# Fitting a nanobody to trehalose 6-phosphate phosphatase

The surface this nanobody covers on trehalose 6-phosphate phosphatase from *Dermatophilus congolensis* combines an aspartate-rich pocket, a neighbouring hydrophobic loop, an exposed strand and the start of a helix.

Target sequence: MTTLTPHTTALLARAAGAAHLIVASDFDGTLAPFHDDPMAVRPLAGTIEALQHLARLPHTTSALVSGRDLATLAHLTDNPHNITLIASHGAQSNNPRIADAAPLTDTQQATLAHLNHLAHTLKQRYPGITIENKSAAVVIHVRQLPPQQRQEAIDAAITTIRTHTNLEPLLGKNVVETAVLHATKGSALTTLATLTHPQPTLVYFGDDLTDETVFETFHDPQTSFMFKVGDGPTAATTRLPDPHYVHAALTCLTHLRTQHTQHT

Starting nanobody: EVQLVESGGGLVQPGGSLRLSCAASGGDASLYRVGWFRQAPGKEREFVAAIDLRARVRAYADSVKGRFTISADNSKNTAYLQMNSLKPEDTAVYYCAKYEDKWIQDWGQGTLVTVSS

The predicted pose of the binder on its target:
């Protein structure tokens, strides 16, 4: 039986009374139990529905904040309406105001254009390279190259980027990504908050190291209600055991917010 | 299969500094997310620091904040822990750990750090 503590219930009641409320949550390990197959992860029944319900209430915004890319996050949540999706640790969103809210400086835009040019030059040398353009990054994919050429192409990409820019590329499995602007979950939620109200109340649920950027950013106890899911050190002020407790919290918050907004 | 080898441990006086290295080799040795943990004699292994290069985040245990710095050179499959202002309570075996997503996939064998006069 999943039962919220009186302390947690009192915090949710305070949040539900806010003039402007943002309810945001991580996905993996927070709304959805872990799964050995990352593409088999699904939200606990009722969690997405609660976020959608909250988003339809006056002055209430719902968001998911995830390290997964936008297409994957949308797929795993069945393309939910009324929920802002903040994906790729803050670098992508289905909300055009968030996607456009951190415009690149003229220098950053020129650097991004230069990175794109360098990537196309590499593609001429290694025709199997695929280039992915993100709003603030260029991603070079080498998986389509013959296996014996992949490391050479990665090394060439690193050398080219380091030689012609002052940027440091990030290497992944068959991937080289270079960004001119860095996003975190905390910075992305700061952007969402700024777009919503000068000082909205934020409720956030997260289970991972990447969620600590949110907990450390939003630490005012009057307007920030930060819930760490599971064990481990955290800057969050309140802890929940697992995703079933997040579901209970969202259900509680939906009920309380509905009551509040009916009287105002 | 991935192997993690720590180095850089040793004996140091209080207030001194050490730099630990964690080199990954074999298998998929790409280091996206790395943690440092430590275990003093008779105690449980405790979290020290972590870095996630994709999410661009670092975290530290409260006991080491401001004194320790985690970093990684993804192109060399190597992570580092710069340890400054060392105290006797920092004496422990230090382990690096490679994460896959949110789970620790591999542990190193450990390197001993002794802080003593």
């Amino acid at each position: 039986m999943t039962t919220l503590t009186p302390h947690t219930t009192a915090l949710l009641a305070r949040a539900a009374g806010a003039a402007h409320l943002i309810v945001a949550s991580d996905f993996d390990g927070t709304l959805a139990p872990f799964h050995d197959d990352p593409m088999a992860v699904r939200p606990l029944a009722g969690t997405i529905e609660a976020l959608q319900h909250l988003a339809r209430l006056p002055h209430t915004t719902s968001a998911l904040v995830s390290g997964r890319d936008l297409a994957t996050l949308a797929h795993l949540t069945d393309n939910p309406h009324n929920i802002t999706l903040i994906a790729s640790h803050g670098a992508q969103s289905n909300n055009p105001r968030i996607a456009d809210a951190a415009p690149l400086t003229d220098t950053q835009q020129a650097t991004l254009a230069h990175l794109n040019h360098l990537a196309h030059t590499l593609k001429q040398r290694y025709p199997g390279i695929t280039i992915e353009n993100k709003s603030a990054a260029v991603v070079i994919h080498v998986r389509q190259l013959p296996p014996q050429q992949r490391q050479e192409a990665i090394d060439a990409a690193i050398t080219t980027i380091r030689t012609h820019t002052n940027l440091e590329p990030l290497l992944g499995k068959n991937v080289v990504e270079t960004a001119v602007l860095h996003a975190t979950k905390g910075s992305a939620l700061t952007t969402l908050a700024t777009l919503t109200h000068p000082q909205p109340t934020l409720v956030y649920f997260g289970d991972d190291l990447t969620d600590e950027t949110v907990f450390e950013t939003f630490h005012d106890p009057q307007t920030s209600f930060m819930f760490k899911v599971g064990d481990g050190p955290t800057a969050a002020t309140t802890r929940l055991p697992d995703p079933h407790y997040v579901h209970a919290a969202l259900t509680c918050l939906t009920h309380l917010r509905t009551q509040h907004t009916q009287h105002t | 299969e991935v192997q993690l080898v720590e180095s850089g441990g040793g004996l140091v006086q209080p207030g001194g500094s050490l730099r630990l290295s964690c080199a990954a080799s074999g298998g998929d040795a790409s280091l996206y997310r790395v943690g440092w943990f430590r275990q003093a004699p008779g105690k449980e292994r405790e979290f020290v620091a972590a870095i996630d290069l994709r999410a661009r985040v670092r975290a530290y245990a409260d006991s080491v904040k401001g004194r320790f710095t985690i970093s990684a050179d993804n192109s060399k499959n190597t992570a580092y822990l710069q340890m400054n202002s060392l105290k006797p309570e920092d004496t422990a075996v230090y382990y690096c750990a490679k994460y896959e997503d949110k789970w620790i996939q591999d542990w190193g064998q450990g390197t001993l750090v002794t802080v003593s006069s």

Numbering runs sequentially along each chain, with no antibody scheme. All structures and effects on binding here are computed, not measured.

At the start, the binder's CDR3 loop places K102 among target D26, D207 and D208, and W103 against target F34. In CDR1, Y32 lies along the strand at target L171 and G172, while R33 pairs with target D208. CDR2 covers the helix around target L209 and T210.

## Trial 1: A55L

A55L is predicted to strengthen binding. In CDR2, alanine touches target H89 and T210; leucine keeps both and reaches T184. That extra packing may help, though binder D73 also gains a salt bridge to target R162. The variant becomes the working design.

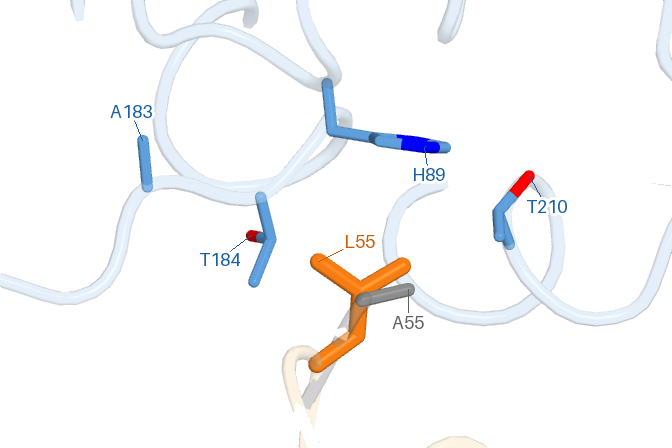
A55L beside target H89, T184 and T210, with the old side chain gray, the new one orange and target residues blue. Each close-up shows one of several predicted models, with close polar atoms joined by dashes; the discussion ignores those that don't recur across predictions.

## Trial 2: R33Y

Versus the working design, R33Y is modelled to bind far worse. The CDR1 arginine forms a salt bridge with target D208 and leans on L209; with tyrosine, the binder has no reliable placement. Losing the positive charge is a likely cause, and R33 stays.

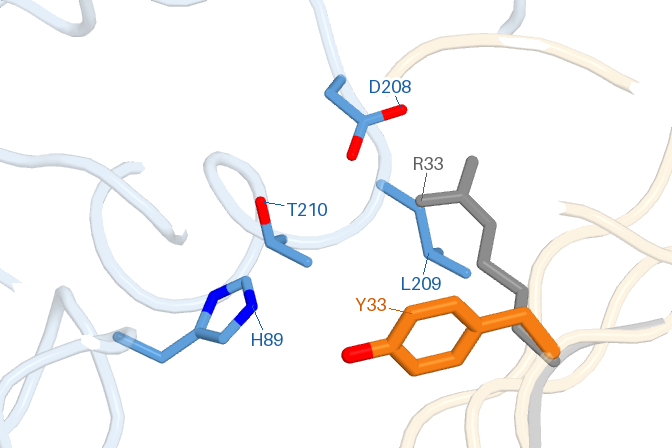
R33Y overlaid on the earlier pose, near target D208 and L209.

## Trial 3: S30G and K102T

Predicted binding under S30G and K102T is severely impaired. S30 in CDR1 only grazes the target strand, but K102 forms salt bridges with target D26 and D207 and hydrogen-bonds to the target's D28 backbone. No convincing complex emerges. Short, neutral threonine is the likelier culprit, although neither mutation is tested alone.

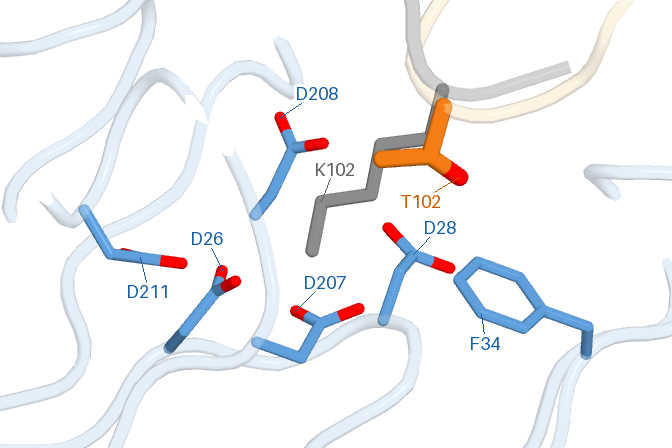
K102T overlaid on the earlier pose, among target D26, D28, D207 and D208.

## Trial 4: L53I, L55N, R56F and K102T

The variant combining L53I, L55N, R56F and K102T is computed to be strongly affinity-lowering. In CDR2, L53 brushes target L170, L55 sits against target H89, T184 and T210, and R56 hydrogen-bonds to target H182. Removing two positive charges probably suits this acidic region poorly, but the new pose is uncertain and blame cannot be divided.

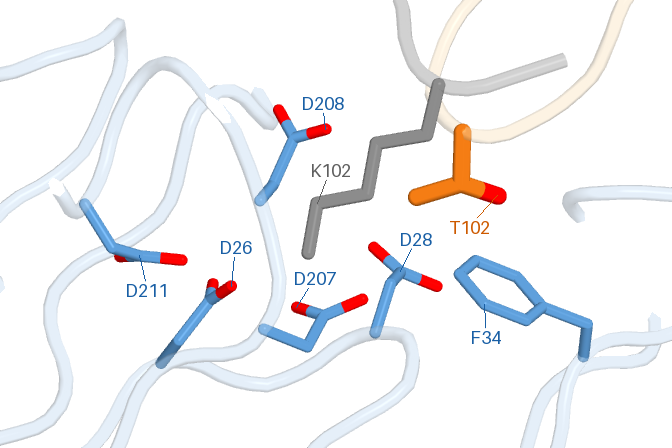
K102T superimposed on the earlier pose, with target D26, F34 and D207.

## Trial 5: R33K and W103Y

For R33K with W103Y, the prediction is a large impairment. Binder W103 spreads across target D28, F34, P38 and V41 and hydrogen-bonds to the H35 backbone. Tyrosine offers a smaller ring, and lysine may not meet target D208 as arginine does. Both swaps look conservative, yet together they leave no dependable pose.

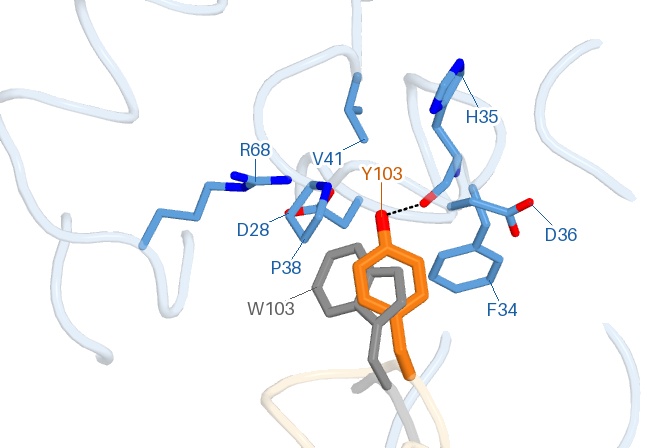
W103Y beside target F34, H35, P38 and V41.

## Trial 6: S30L, I51T, K102R and W103N

Together, S30L, I51T, K102R and W103N are expected to weaken binding greatly. Binder S30 and I51 make only glancing contact, so suspicion falls on CDR3. Arginine keeps the charge but may fit the pocket badly, while asparagine gives up tryptophan's broad face. The binder's position is unresolved.

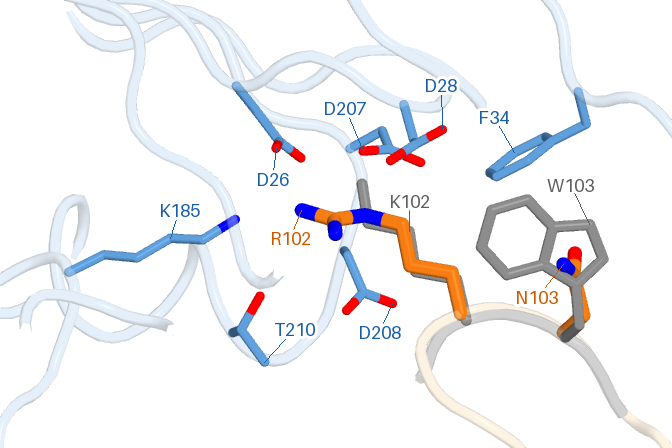
K102R and W103N overlaid on the earlier pose, near target D26, F34 and D207.

## Trial 7: D52S and L55F

Compared with the working design, D52S with L55F is predicted to bind worse. Phenylalanine touches the same target residues as leucine, and binder position 52 remains a marginal contact. Elsewhere, hydrogen bonds from binder Y32 to target G172 and binder R56 to target H182 disappear, though Y32 gains one to target P169. The CDR2 pair may nudge its neighbours unfavourably, and it is dropped.

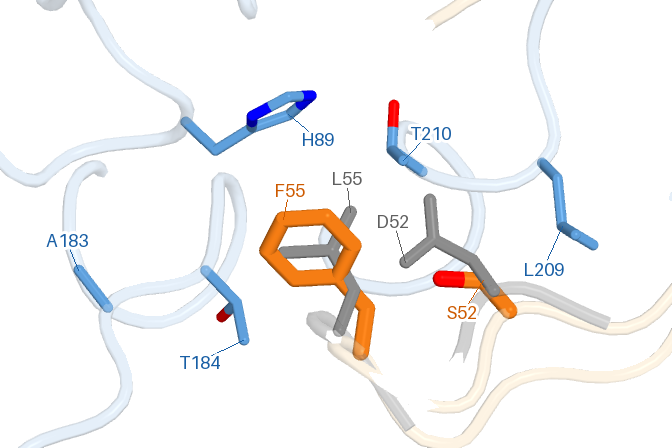
L55F and D52S beside target H89, T184, L209 and T210.

## Trial 8: D28L, I51V, L53I and L55V

With the binder mutations D28L, I51V, L53I and L55V, modelled binding is badly impaired. The first three positions only skim target K173, L209 and L170, respectively, while L55 rests on target H89, T184 and T210. No trustworthy pose results, and these contacts do not explain so large a loss.

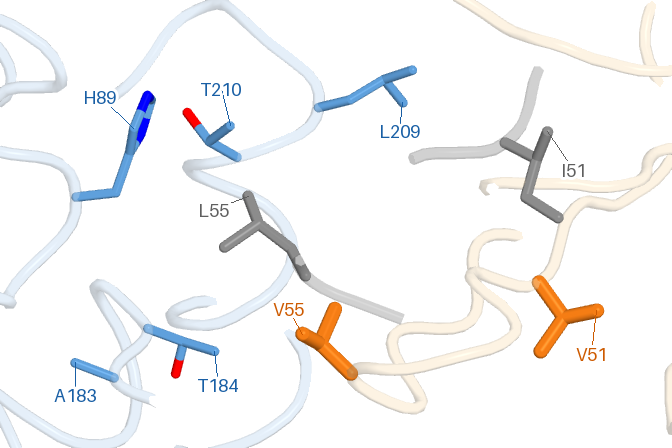
L55V and I51V near target H89, T184, L209 and T210.

## Trial 9: K102N and W103M

The K102N and W103M variant has sharply lower predicted affinity. Asparagine cannot form salt bridges with target D26 and D207, and methionine lacks the ring nitrogen that can donate a hydrogen bond to target H35. Either loss could explain why the binder finds no clear seat. The working design still carries only A55L.

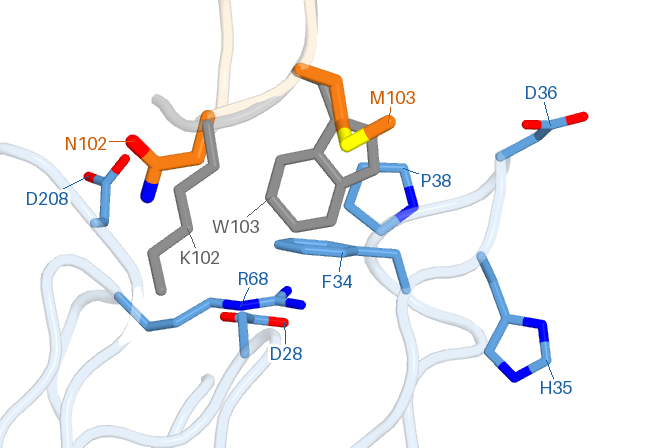
K102N and W103M overlaid on the earlier pose, near target D28, F34, H35 and D208.

## Trial 10: Y32I and A50G

For Y32I with A50G, the prediction is an improvement. Tyrosine lies along target L170 to G172 and makes backbone hydrogen bonds; isoleucine keeps just the L170 contact. Position 50 in CDR2 hardly reaches target L209 either way.

Around them, binder D28 and S30 settle against target K173 and G172, and binder R54 gains a salt bridge to target E177, while D73 loses its bridge to target R162. Smaller side chains may let the loops seat better. Both mutations join the working design.

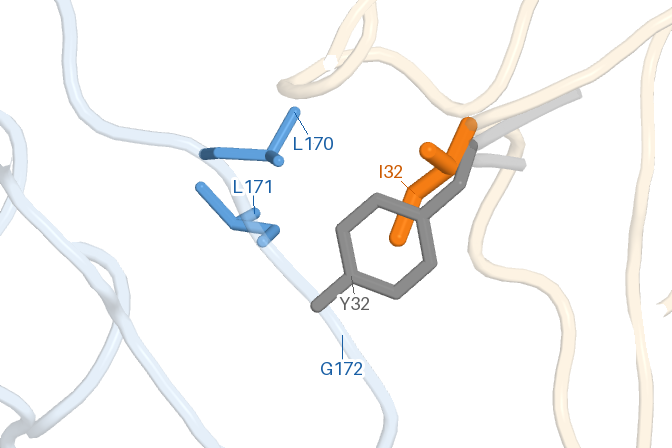
Y32I beside target L170, L171 and G172.

## Trial 11: S30E and D52S

Against the updated working design, S30E with D52S is computed to bind far worse. Binder S30 now rests on target G172, where glutamate may be too large, and D52 lightly touches target L209 and T210. With no credible new pose, either mutation could be responsible.

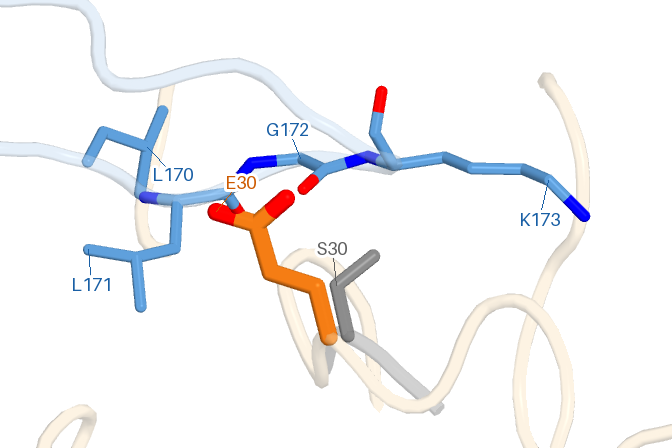
S30E overlaid on the earlier pose, along target L170 to K173.

## Trial 12: W103K

Binding under W103K is predicted to be heavily impaired. Lysine might seem suited to nearby target D28, but it cannot reproduce tryptophan's flat surface against target F34, P38 and V41. This mutation alone leaves the complex ill-defined, suggesting that the patch needs packing more than charge.

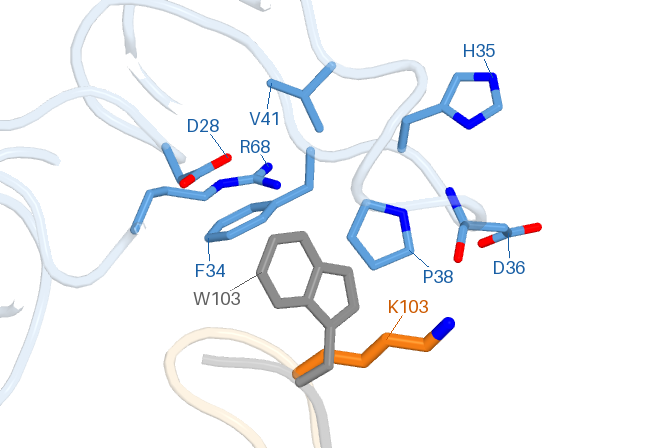
W103K overlaid on the earlier pose, near target D28, F34, P38 and V41.

## Trial 13: V57W

V57W greatly weakens modelled binding. This CDR2 valine sits against L209 on the target helix. Tryptophan is probably too bulky for the space, though the variant's placement is too uncertain to confirm a clash.

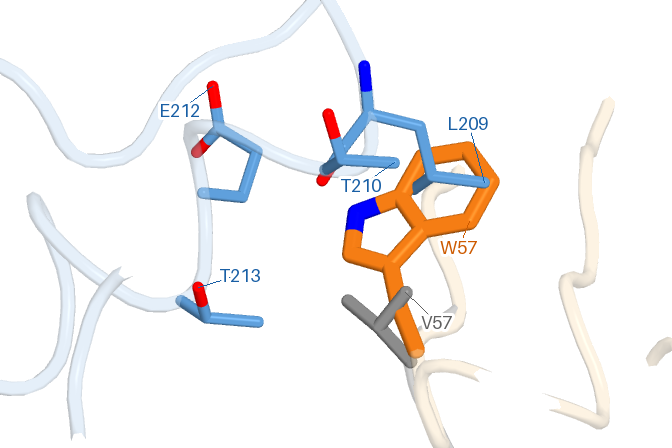
V57W overlaid on the earlier pose, beside target L209, E212 and T213.

## Trial 14: L55A, V57I, R58A and Y99F

The variant with L55A, V57I, R58A and Y99F is predicted to be affinity-enhancing. Binder I57 extends valine's contact with target L209 to E212 and T213. Position 55, alanine again, keeps only target T210, which binder D52 now also presses against. Position 58 still just brushes target L209, and position 99 in CDR3 makes no lasting contact.

Better coverage of the helix may offset the lost leucine packing, but no mutation is isolated. All four are carried forward.

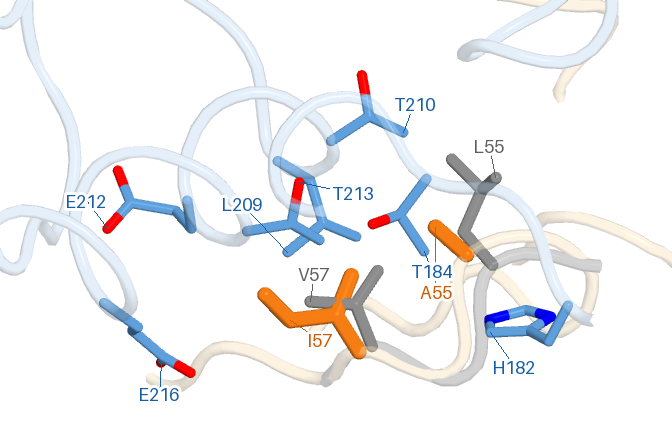
L55A and V57I beside target L209, T210, E212 and T213.

## Trial 15: I32L and L53N

Relative to the working design, I32L with L53N is expected to bind far worse. Leucine at binder position 32 scarcely reaches target L170, and N53 loses even a light touch there. Binder R54 also stops packing against L170, and framework F47 leaves target P233. The pair seems to loosen the hydrophobic cover around L170.

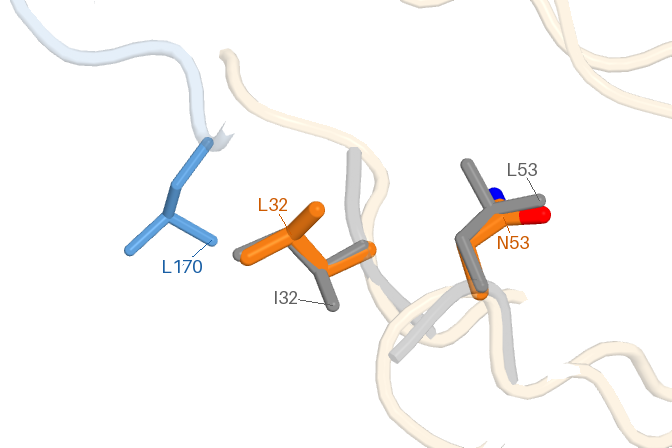
I32L and L53N near target L170, with the old binder overlaid on the new pose.

## Trial 16: R54K, A55G, R56E and A59S

For R54K, A55G, R56E and A59S together, the forecast is a large impairment. In CDR2, R54 engages target L170, E177 and H182, A55 meets target T210, R56 lies on target H182, and A59 is peripheral. Lysine may pair less well, glycine may loosen the loop, and glutamate reverses a charge. No firm pose distinguishes these explanations, and the working design stands.

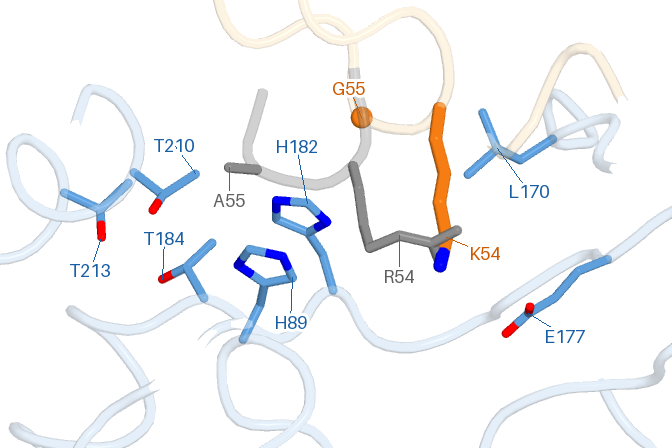
R54K and A55G overlaid on the earlier pose, near target L170, E177, H182 and T210.

## The resulting design

The best design comes from trial 14 and is predicted to bind far better than the start. It carries Y32I, A50G, V57I, R58A and Y99F, with position 55 back at alanine.

Final sequence: EVQLVESGGGLVQPGGSLRLSCAASGGDASLIRVGWFRQAPGKEREFVAGIDLRARIAAYADSVKGRFTISADNSKNTAYLQMNSLKPEDTAVYYCAKFEDKWIQDWGQGTLVTVSS

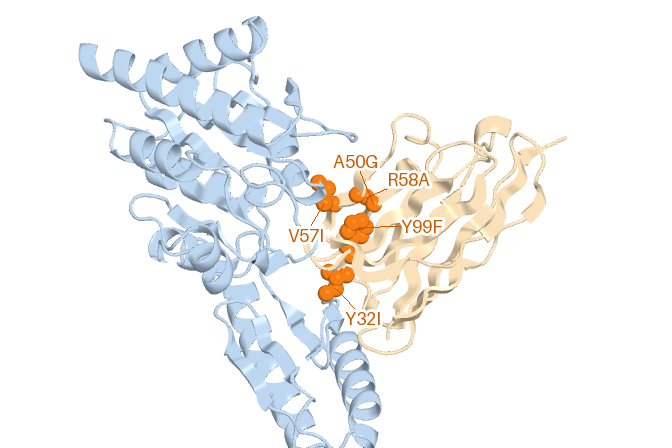
The final complex, with the target pale blue, the binder pale orange and side chains that differ from the start as orange spheres.

## What this target wants

The predictions favor three binder anchors: lysine at 102 for target D26 and D207, tryptophan at 103 for the patch around target F34, and arginine at 33 for target D208. Single mutations support R33 and W103; K102 changes only alongside other positions, always with a large predicted loss.

Around these anchors, the favored design sets binder I32 against target L170, R54 against target E177 and I57 along the target helix, although each of these contacts is judged from combined mutations. Binder position 55 accepts alanine or leucine, depending on its neighbours.

The predictions argue against replacing the anchors, even with similar residues, putting tryptophan at 57, or thinning the packing around target L170. They favor keeping the charged and aromatic core and adjusting hydrophobic side chains around it.